# Nanobody substitutions at the surface of a BrnT family toxin

Target, a bacterial BrnT family toxin: MECEWNPAKNDSNIAHHGIDFEDARRIFDGLVLERIDDRFDYGEERIIAIGVVDGRELYVVYTMREERRRIISARRVTRYEREAYYQALGG

Starting nanobody: EVQLQASGGGLVQAGGSLRLSCAASGRTSNIFATAWFRQAPGKEREFVTAIIVEGGWRSYTDSVKGRFTISRDNAKNTVYLEMNSLKPEDTAVYYCATLGLESGGMGTSRERYSYWGQGTQVTVSS

Predicted starting complex, target first:
């Protein structure tokens, strides 16, 4: 599946989180855990995905556009999120 | 003991949709995760998707991402698989399976799953 994004959002994400969406998209090449982001009413369905790239656990928010993933933000997981991720996968 | 009843299979044309159901009964409070596996003729049973009861975390095999959605109705102890944009290669017997709280983890290997439902046939014609 292909990914897309707003280039300005990627620039902001690099500035704030140090994560390039081009790197973040690679979590989808492996096993990811996903859930609906229901923290706010975004006017669209946003999905939280946690996966690993180059030994780093990333927290990626995206929405579906047709059959493409539109990446909205990407950051490193918190210590709590990392622990929950590995507990969910069984270690 | 957990008993699983899978249903909702059928014949559908390519591009069509189906919704599978997996109703759980028995000691359902012990369920940690529910998964769908599928087995095409002459193939091994393969992982499709799973959902963890707590937190609603889900995982999908690559070939179904964006087309299939797993969900859970806690009140009915039922897990659903919404299958959209179906392709002939999705033709298989679909099985639901659960693993208990003792396992503590969702896995993609069929050996991790303790309880299995009977299969429901999904046939996608071109």
């Amino acid at each position: 599946m292909e990914c897309e994004w707003n280039p300005a959002k990627n620039d902001s994400n690099i500035a704030h989180h140090g994560i390039d969406f081009e790197d973040a998209r690679r979590i989808f090449d492996g096993l990811v855990l996903e859930r609906i982001d229901d923290r706010f009413d975004y006017g669209e369905e946003r999905i939280i995905a946690i996966g690993v790239v180059d030994g780093r656990e990333l927290y990626v928010v995206y929405t579906m556009r047709e059959e493409r993933r539109r990446i909205i933000s990407a950051r490193r997981v918190t210590r709590y999120e990392r622990e929950a991720y590995y507990q969910a996968l069984g270690g | 003991e957990v008993q699983l009843q899978a249903s909702g299979g059928g014949l559908v044309q390519a591009g069509g949709s189906l919704r599978l159901s997996c109703a759980a009964s028995g000691r359902t409070s012990n369920i940690f995760a529910t998964a769908w596996f599928r087995q095409a003729p002459g193939k091994e049973r393969e992982f499709v998707t799973a959902i963890i009861v707590e937190g609603g975390w889900r995982s999908y095999t690559d070939s179904v991402k964006g087309r299939f959605t797993i969900s859970r109705d806690n009140a009915k102890n039922t897990v659903y698989l919404e299958m959209n944009s179906l392709k002939p290669e999705d033709t298989a017997v679909y099985y639901c399976a659960t693993l208990g709280l003792e396992s503590g983890g969702m896995g993609t290997s069929r050996e991790r799953y303790s309880y299995w439902g009977q299969g429901t046939q999904v046939t996608v014609s071109s």

Residues are numbered sequentially along each chain, without an antibody numbering scheme. All structures and effects on binding described here came from prediction, not from laboratory measurement.

The site on the target combined a strand surface, including Leu33, Glu34, Arg35 and Ile50, with the helical residues Gln87, Ala88 and Leu89. The nanobody's CDR2 lay along the strand, with Trp57 against its side chains and Arg58 hydrogen-bonded to Glu34 through the backbone. From CDR3, Met106 touched target Leu33 and made a backbone hydrogen bond with Ala88. Each mutant was built on the parent sequence, meaning the best design up to that point.

## The strand surface and the helix end

Once W57F was introduced, the nanobody was predicted to bind more loosely. Its Trp57 had rested on target Leu33, Glu34, Arg35 and Ile50, whereas the mutant could not be placed reliably on the target. Phenylalanine is still aromatic, but its single ring may have covered too little of this patch. The substitution was dropped.

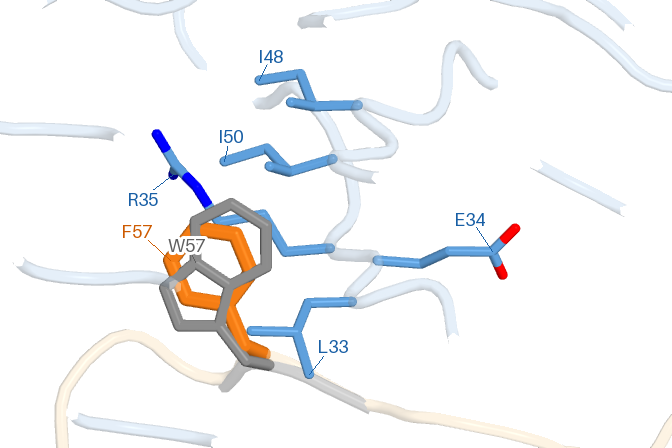
W57F near target Leu33, Glu34, Arg35, Ile48 and Ile50, with the old side chain gray, the new one orange and target residues blue. In every panel, a dashed line is a polar contact in that particular model; the text follows the consensus of the predictions, so the two can differ.

In the G104S+G105D mutant, the modelled association was weaker than in the parent sequence. Both CDR3 glycines had skimmed the target around Gln87 and Ala88, and their replacement left the binding position uncertain. Lost flexibility or a carboxylate near the helix's terminal carbonyls could have been responsible. Neither substitution was kept.

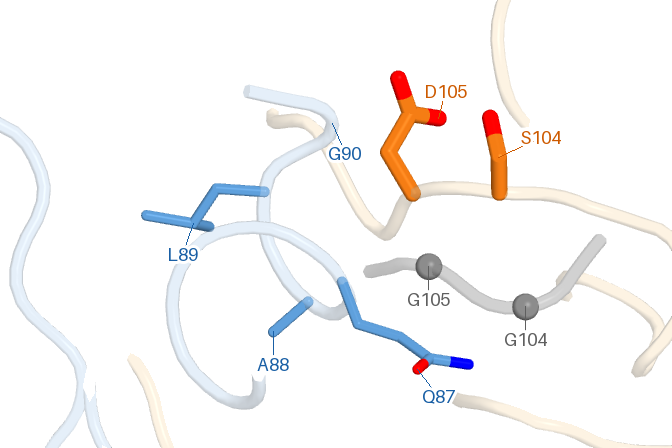
G104S+G105D beside target Gln87, Ala88, Leu89 and Gly90.

Predicted binding after V53W+R58A was on par with that of the parent sequence, which stayed in place. Nanobody position 53 made no lasting contact as either valine or tryptophan. Ala58 kept the backbone hydrogen bond to target Glu34, suggesting that the arginine side chain had added little.

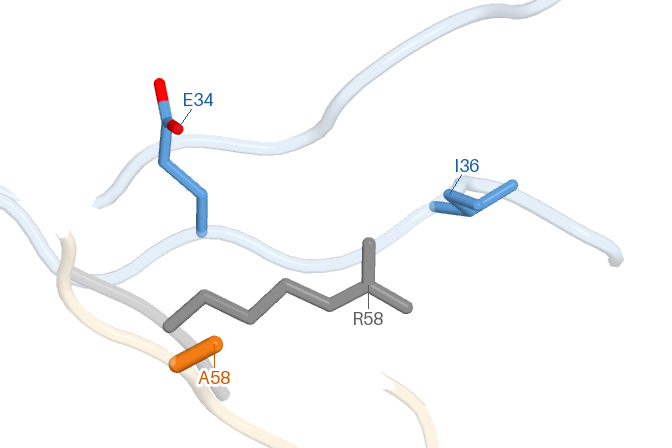
R58A near target Glu34 and Ile36.

With R58Y+L99V, the complex was expected to be more stable. Nanobody Tyr58 retained the backbone bond and also lay against target Glu34 and Arg35, while CDR3 position 99 remained without a regular partner. Elsewhere, nanobody Phe32 met target Ala88, and nanobody Thr108 met target Leu31. A ring resting on the aliphatic stems of charged side chains was a plausible source of the gain, though the two substitutions were not separated. This mutant became the parent sequence.

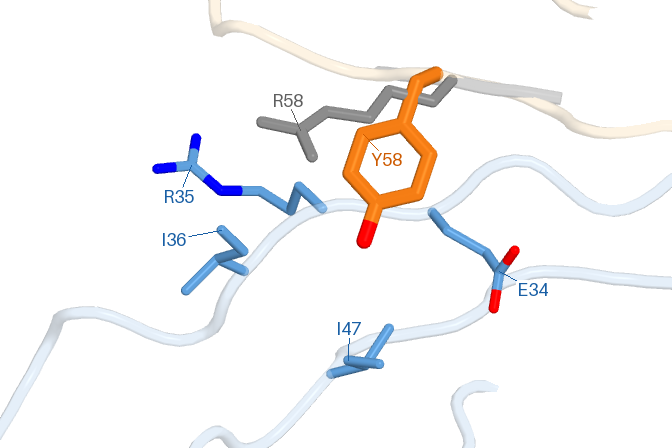
R58Y with target Glu34, Arg35, Ile36 and Ile47.

When I52A+G56Y was applied, computed binding went down. Shortening CDR2 Ile52 removed its contact with target Ala88, and Tyr56 only brushed target Glu34 and Arg35, as the glycine had. Nanobody Thr108 also left target Leu31. The pair apparently gave up nonpolar contact without replacing it and was discarded.

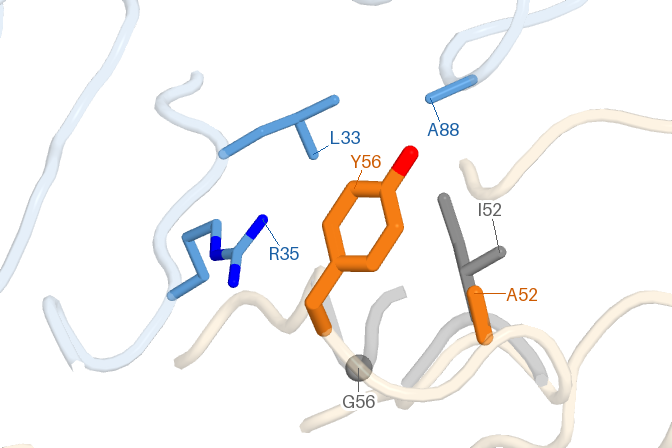
I52A+G56Y near target Leu33, Arg35 and Ala88.

The predicted effect of S59R+G105S on binding was positive. In CDR2, Ser59 had hydrogen-bonded to the backbone of target Val32; the longer Arg59 instead leaned on target Leu89. In CDR3, Ser105 settled against target Ala88, which the glycine had only grazed. These contacts seemed to outweigh the departure of nanobody Phe32 and Ile52 from Ala88 and of Thr108 from Leu31. Both substitutions were carried forward.

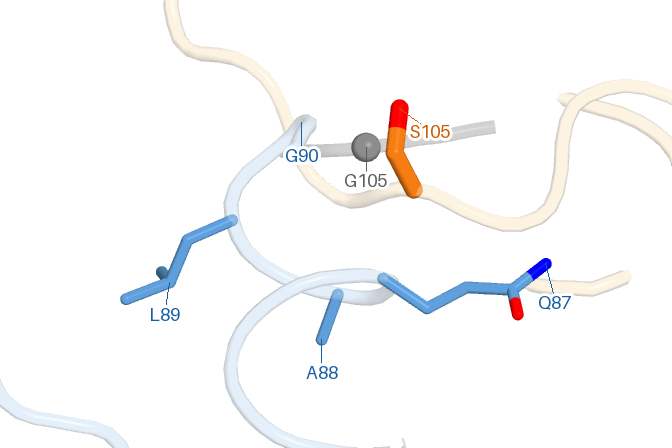
G105S beside target Gln87, Ala88, Leu89 and Gly90.

## The CDR loops around Glu34 and Gln87

Once Y58L+R112E was introduced, the nanobody was predicted to bind far more loosely, and no dependable arrangement of the complex emerged. The pair removed the ring lying on target Glu34 and Arg35 and reversed the charge of a CDR3 residue at the edge of target Gly90. Either change could have mattered, and neither was retained.

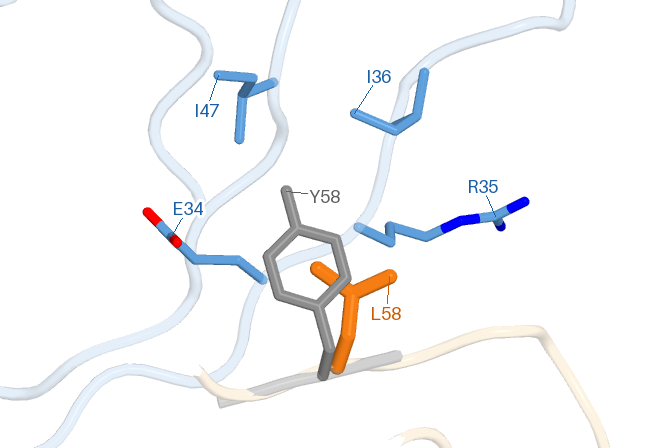
Y58L with target Glu34, Arg35, Ile36 and Ile47.

In the F32Y mutant, the modelled association was stronger than in the parent sequence. Phe32 of CDR1 had by then no consistent target contact, but Tyr32 rested on target Gln87. The added hydroxyl may have made the ring a better neighbour for a polar amide, although no hydrogen bond was identified between them. F32Y joined the parent sequence.

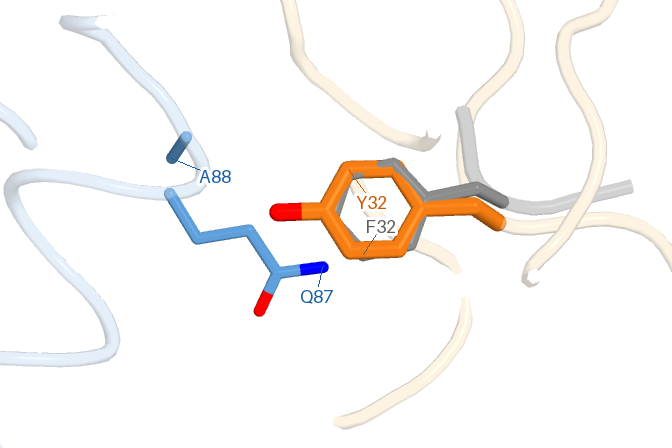
F32Y near target Gln87 and Ala88.

Predicted binding after G56R+R59A was much worse than that of the parent sequence. Nanobody Arg56 formed a salt bridge with target Asp38, Ile52 returned to target Ala88, and Ser105 and Gly107 gained hydrogen bonds to the target backbone. However, Ala59 only grazed target Leu89, and Tyr32 left target Gln87. The new polar contacts apparently could not make up for these losses, and the pair was dropped.

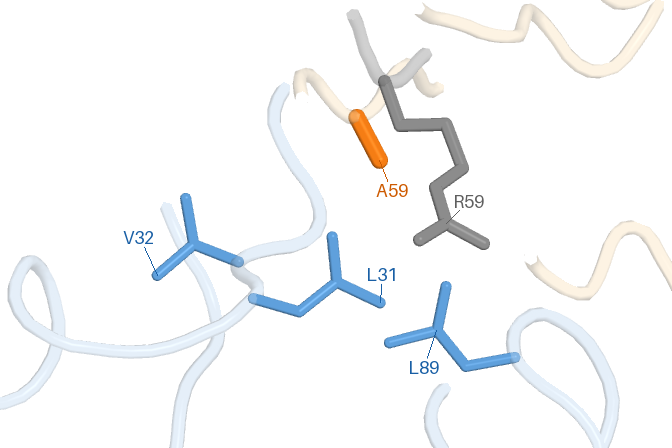
R59A near target Leu31, Val32 and Leu89.

With Y32I+W57F, the complex was expected to be far less stable, and the mutant was set aside. Nanobody Tyr32 had covered target Gln87, while Trp57 had spanned target Leu33, Glu34, Arg35, Ile48 and Ile50. With both replaced, the nanobody's placement was unresolved. W57F had already been unfavorable alone, so the share due to Y32I was unknown.

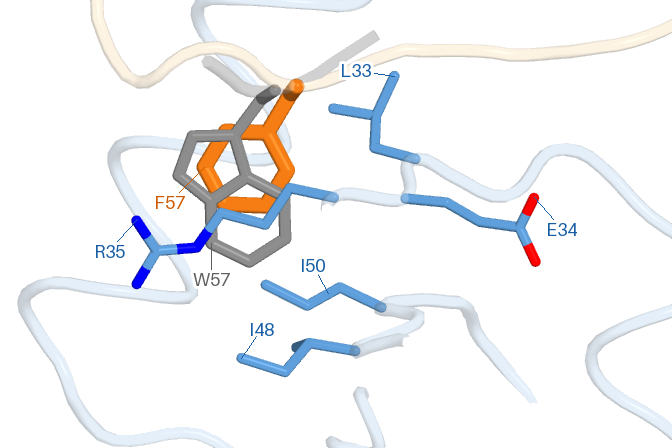
W57F against target Leu33, Glu34, Arg35, Ile48 and Ile50.

When Y58Q+G104D was applied, computed binding fell sharply. Nanobody Gln58 kept the backbone bond and side-chain contact with target Glu34 but missed Arg35. Asp104 touched target Gln87 without the backbone hydrogen bond that Gly104 had made, and Tyr32 lost its contact there. A hydrogen bond from framework Lys65 to the target Gly30 backbone and renewed contact between Ser105 and target Ala88 seemed too little compensation. The parent sequence was retained.

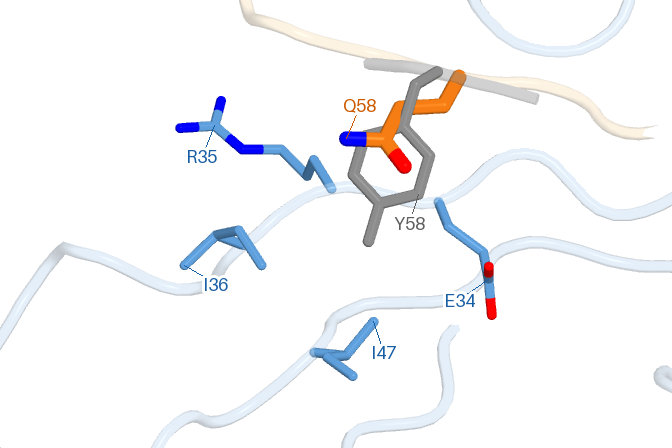
Y58Q with target Glu34, Arg35, Ile36 and Ile47.

## CDR3 and CDR2 positions along the site

The predicted effect of S105L was strongly negative, and it was not kept. In the parent sequence, Ser105 now only skirted target Gln87, Ala88 and Gly91. Leu105 reached target Leu89, but nanobody Tyr32 came away from Gln87. The bulkier side chain may have gained its hydrophobic contact by shifting the neighbouring loops.

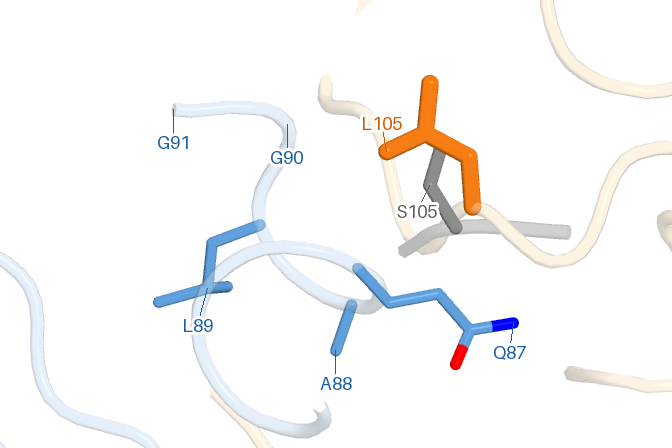
S105L beside target Gln87, Ala88, Leu89, Gly90 and Gly91.

Once G56K was introduced, the nanobody was predicted to bind about as before. Like the glycine, its Lys56 made only glancing contact with target Glu34 and Arg35. The side chain probably pointed into solvent, and the parent sequence stayed unchanged.

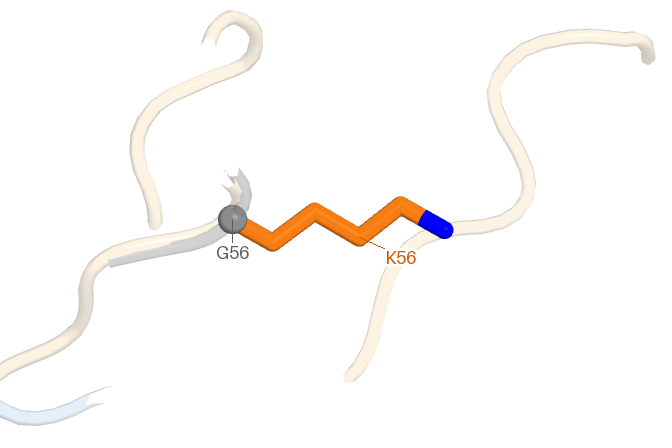
G56K, with no target residue close enough to be drawn.

In the G104T mutant, the modelled association was weaker than in the parent sequence. Nanobody Gly104 had bonded to target Gln87 through its backbone. Thr104 both hydrogen-bonded to Gln87 and pressed against it, yet Tyr32 lost its contact, as it had in the Asp104 mutant. A side chain here may have competed with the tyrosine for space, and glycine was retained.

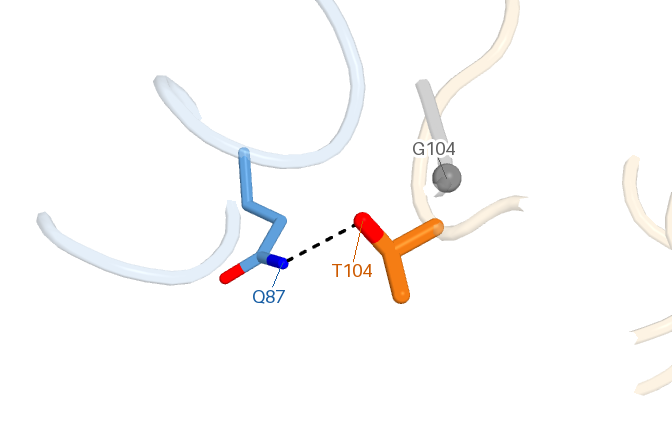
G104T next to target Gln87.

Predicted binding after the reversion R59S was far worse than that of the parent sequence. Nanobody Ser59 recovered its hydrogen bond to the target Val32 backbone but gave up Leu89. Although nanobody Met106 moved onto Leu89 and Ser105 bonded to the target Gln87 backbone, Tyr32 lost its hold on Gln87. This single substitution showed that Arg59 mattered in this background, probably through its reach, which also fitted the Ala59 mutant. The arginine stayed.

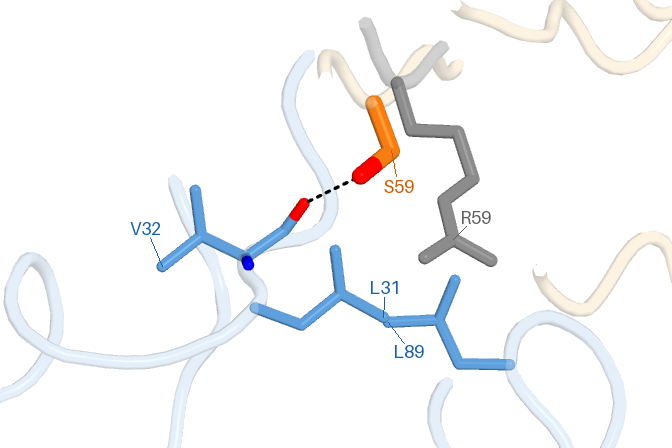
R59S near target Leu31, Val32 and Leu89.

With Y58R+S105R, the complex was expected to be much less stable, and no trustworthy binding position was found. The pair removed the nanobody's ring from target Glu34 and Arg35 and put a long side chain beside target Gln87 and Ala88, where leucine had already fared poorly. Both may have contributed, and neither was kept.

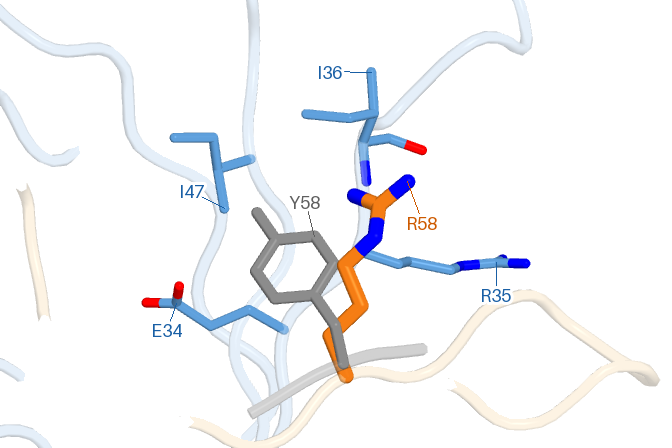
Y58R with target Glu34, Arg35, Ile36 and Ile47.

## What the target favors

The best design carried F32Y+R58Y+S59R+L99V+G105S. It was predicted to bind far better than the starting nanobody, with a confidently modelled interface.

Final nanobody: EVQLQASGGGLVQAGGSLRLSCAASGRTSNIYATAWFRQAPGKEREFVTAIIVEGGWYRYTDSVKGRFTISRDNAKNTVYLEMNSLKPEDTAVYYCATVGLESGSMGTSRERYSYWGQGTQVTVSS

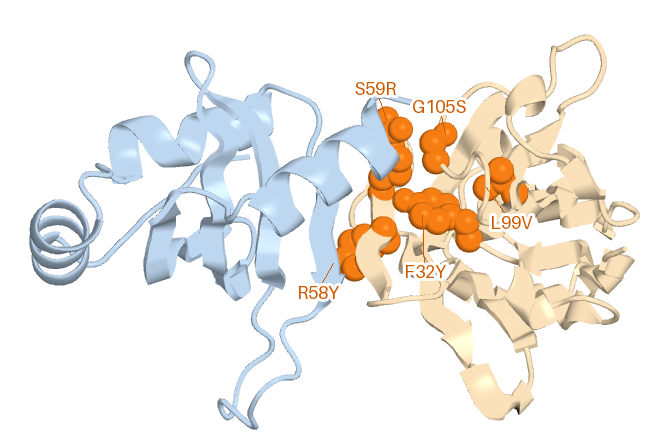
The final complex, with the target pale blue, the nanobody pale orange and side chains that differ from the start as orange spheres.

On the target strand, the predictions favored two aromatic CDR2 residues: the broad Trp57 over Leu33, Glu34, Arg35, Ile48 and Ile50, and Tyr58 against Glu34 and Arg35. Backbone hydrogen bonds from nanobody positions 55 and 58 secured this edge. Tyr58 was only ever introduced or removed alongside another substitution, so its individual contribution remained an inference.

At the target helix, they favored a long Arg59 reaching Leu89 and Tyr32 resting on Gln87. In CDR3 they favored glycine at 104 and a small residue such as serine at 105, with the Gly104 and Met106 backbones bonding to target Gln87 and Ala88.

The predictions argued against shrinking nanobody positions 57 or 59 and adding bulk at 104 or 105, and offered no gain from the larger residues tried at 53 or 56. New contacts alone were a poor guide: every mutant modelled with Tyr32 displaced from target Gln87 was predicted to bind less well, even when it gained a salt bridge or hydrogen bonds.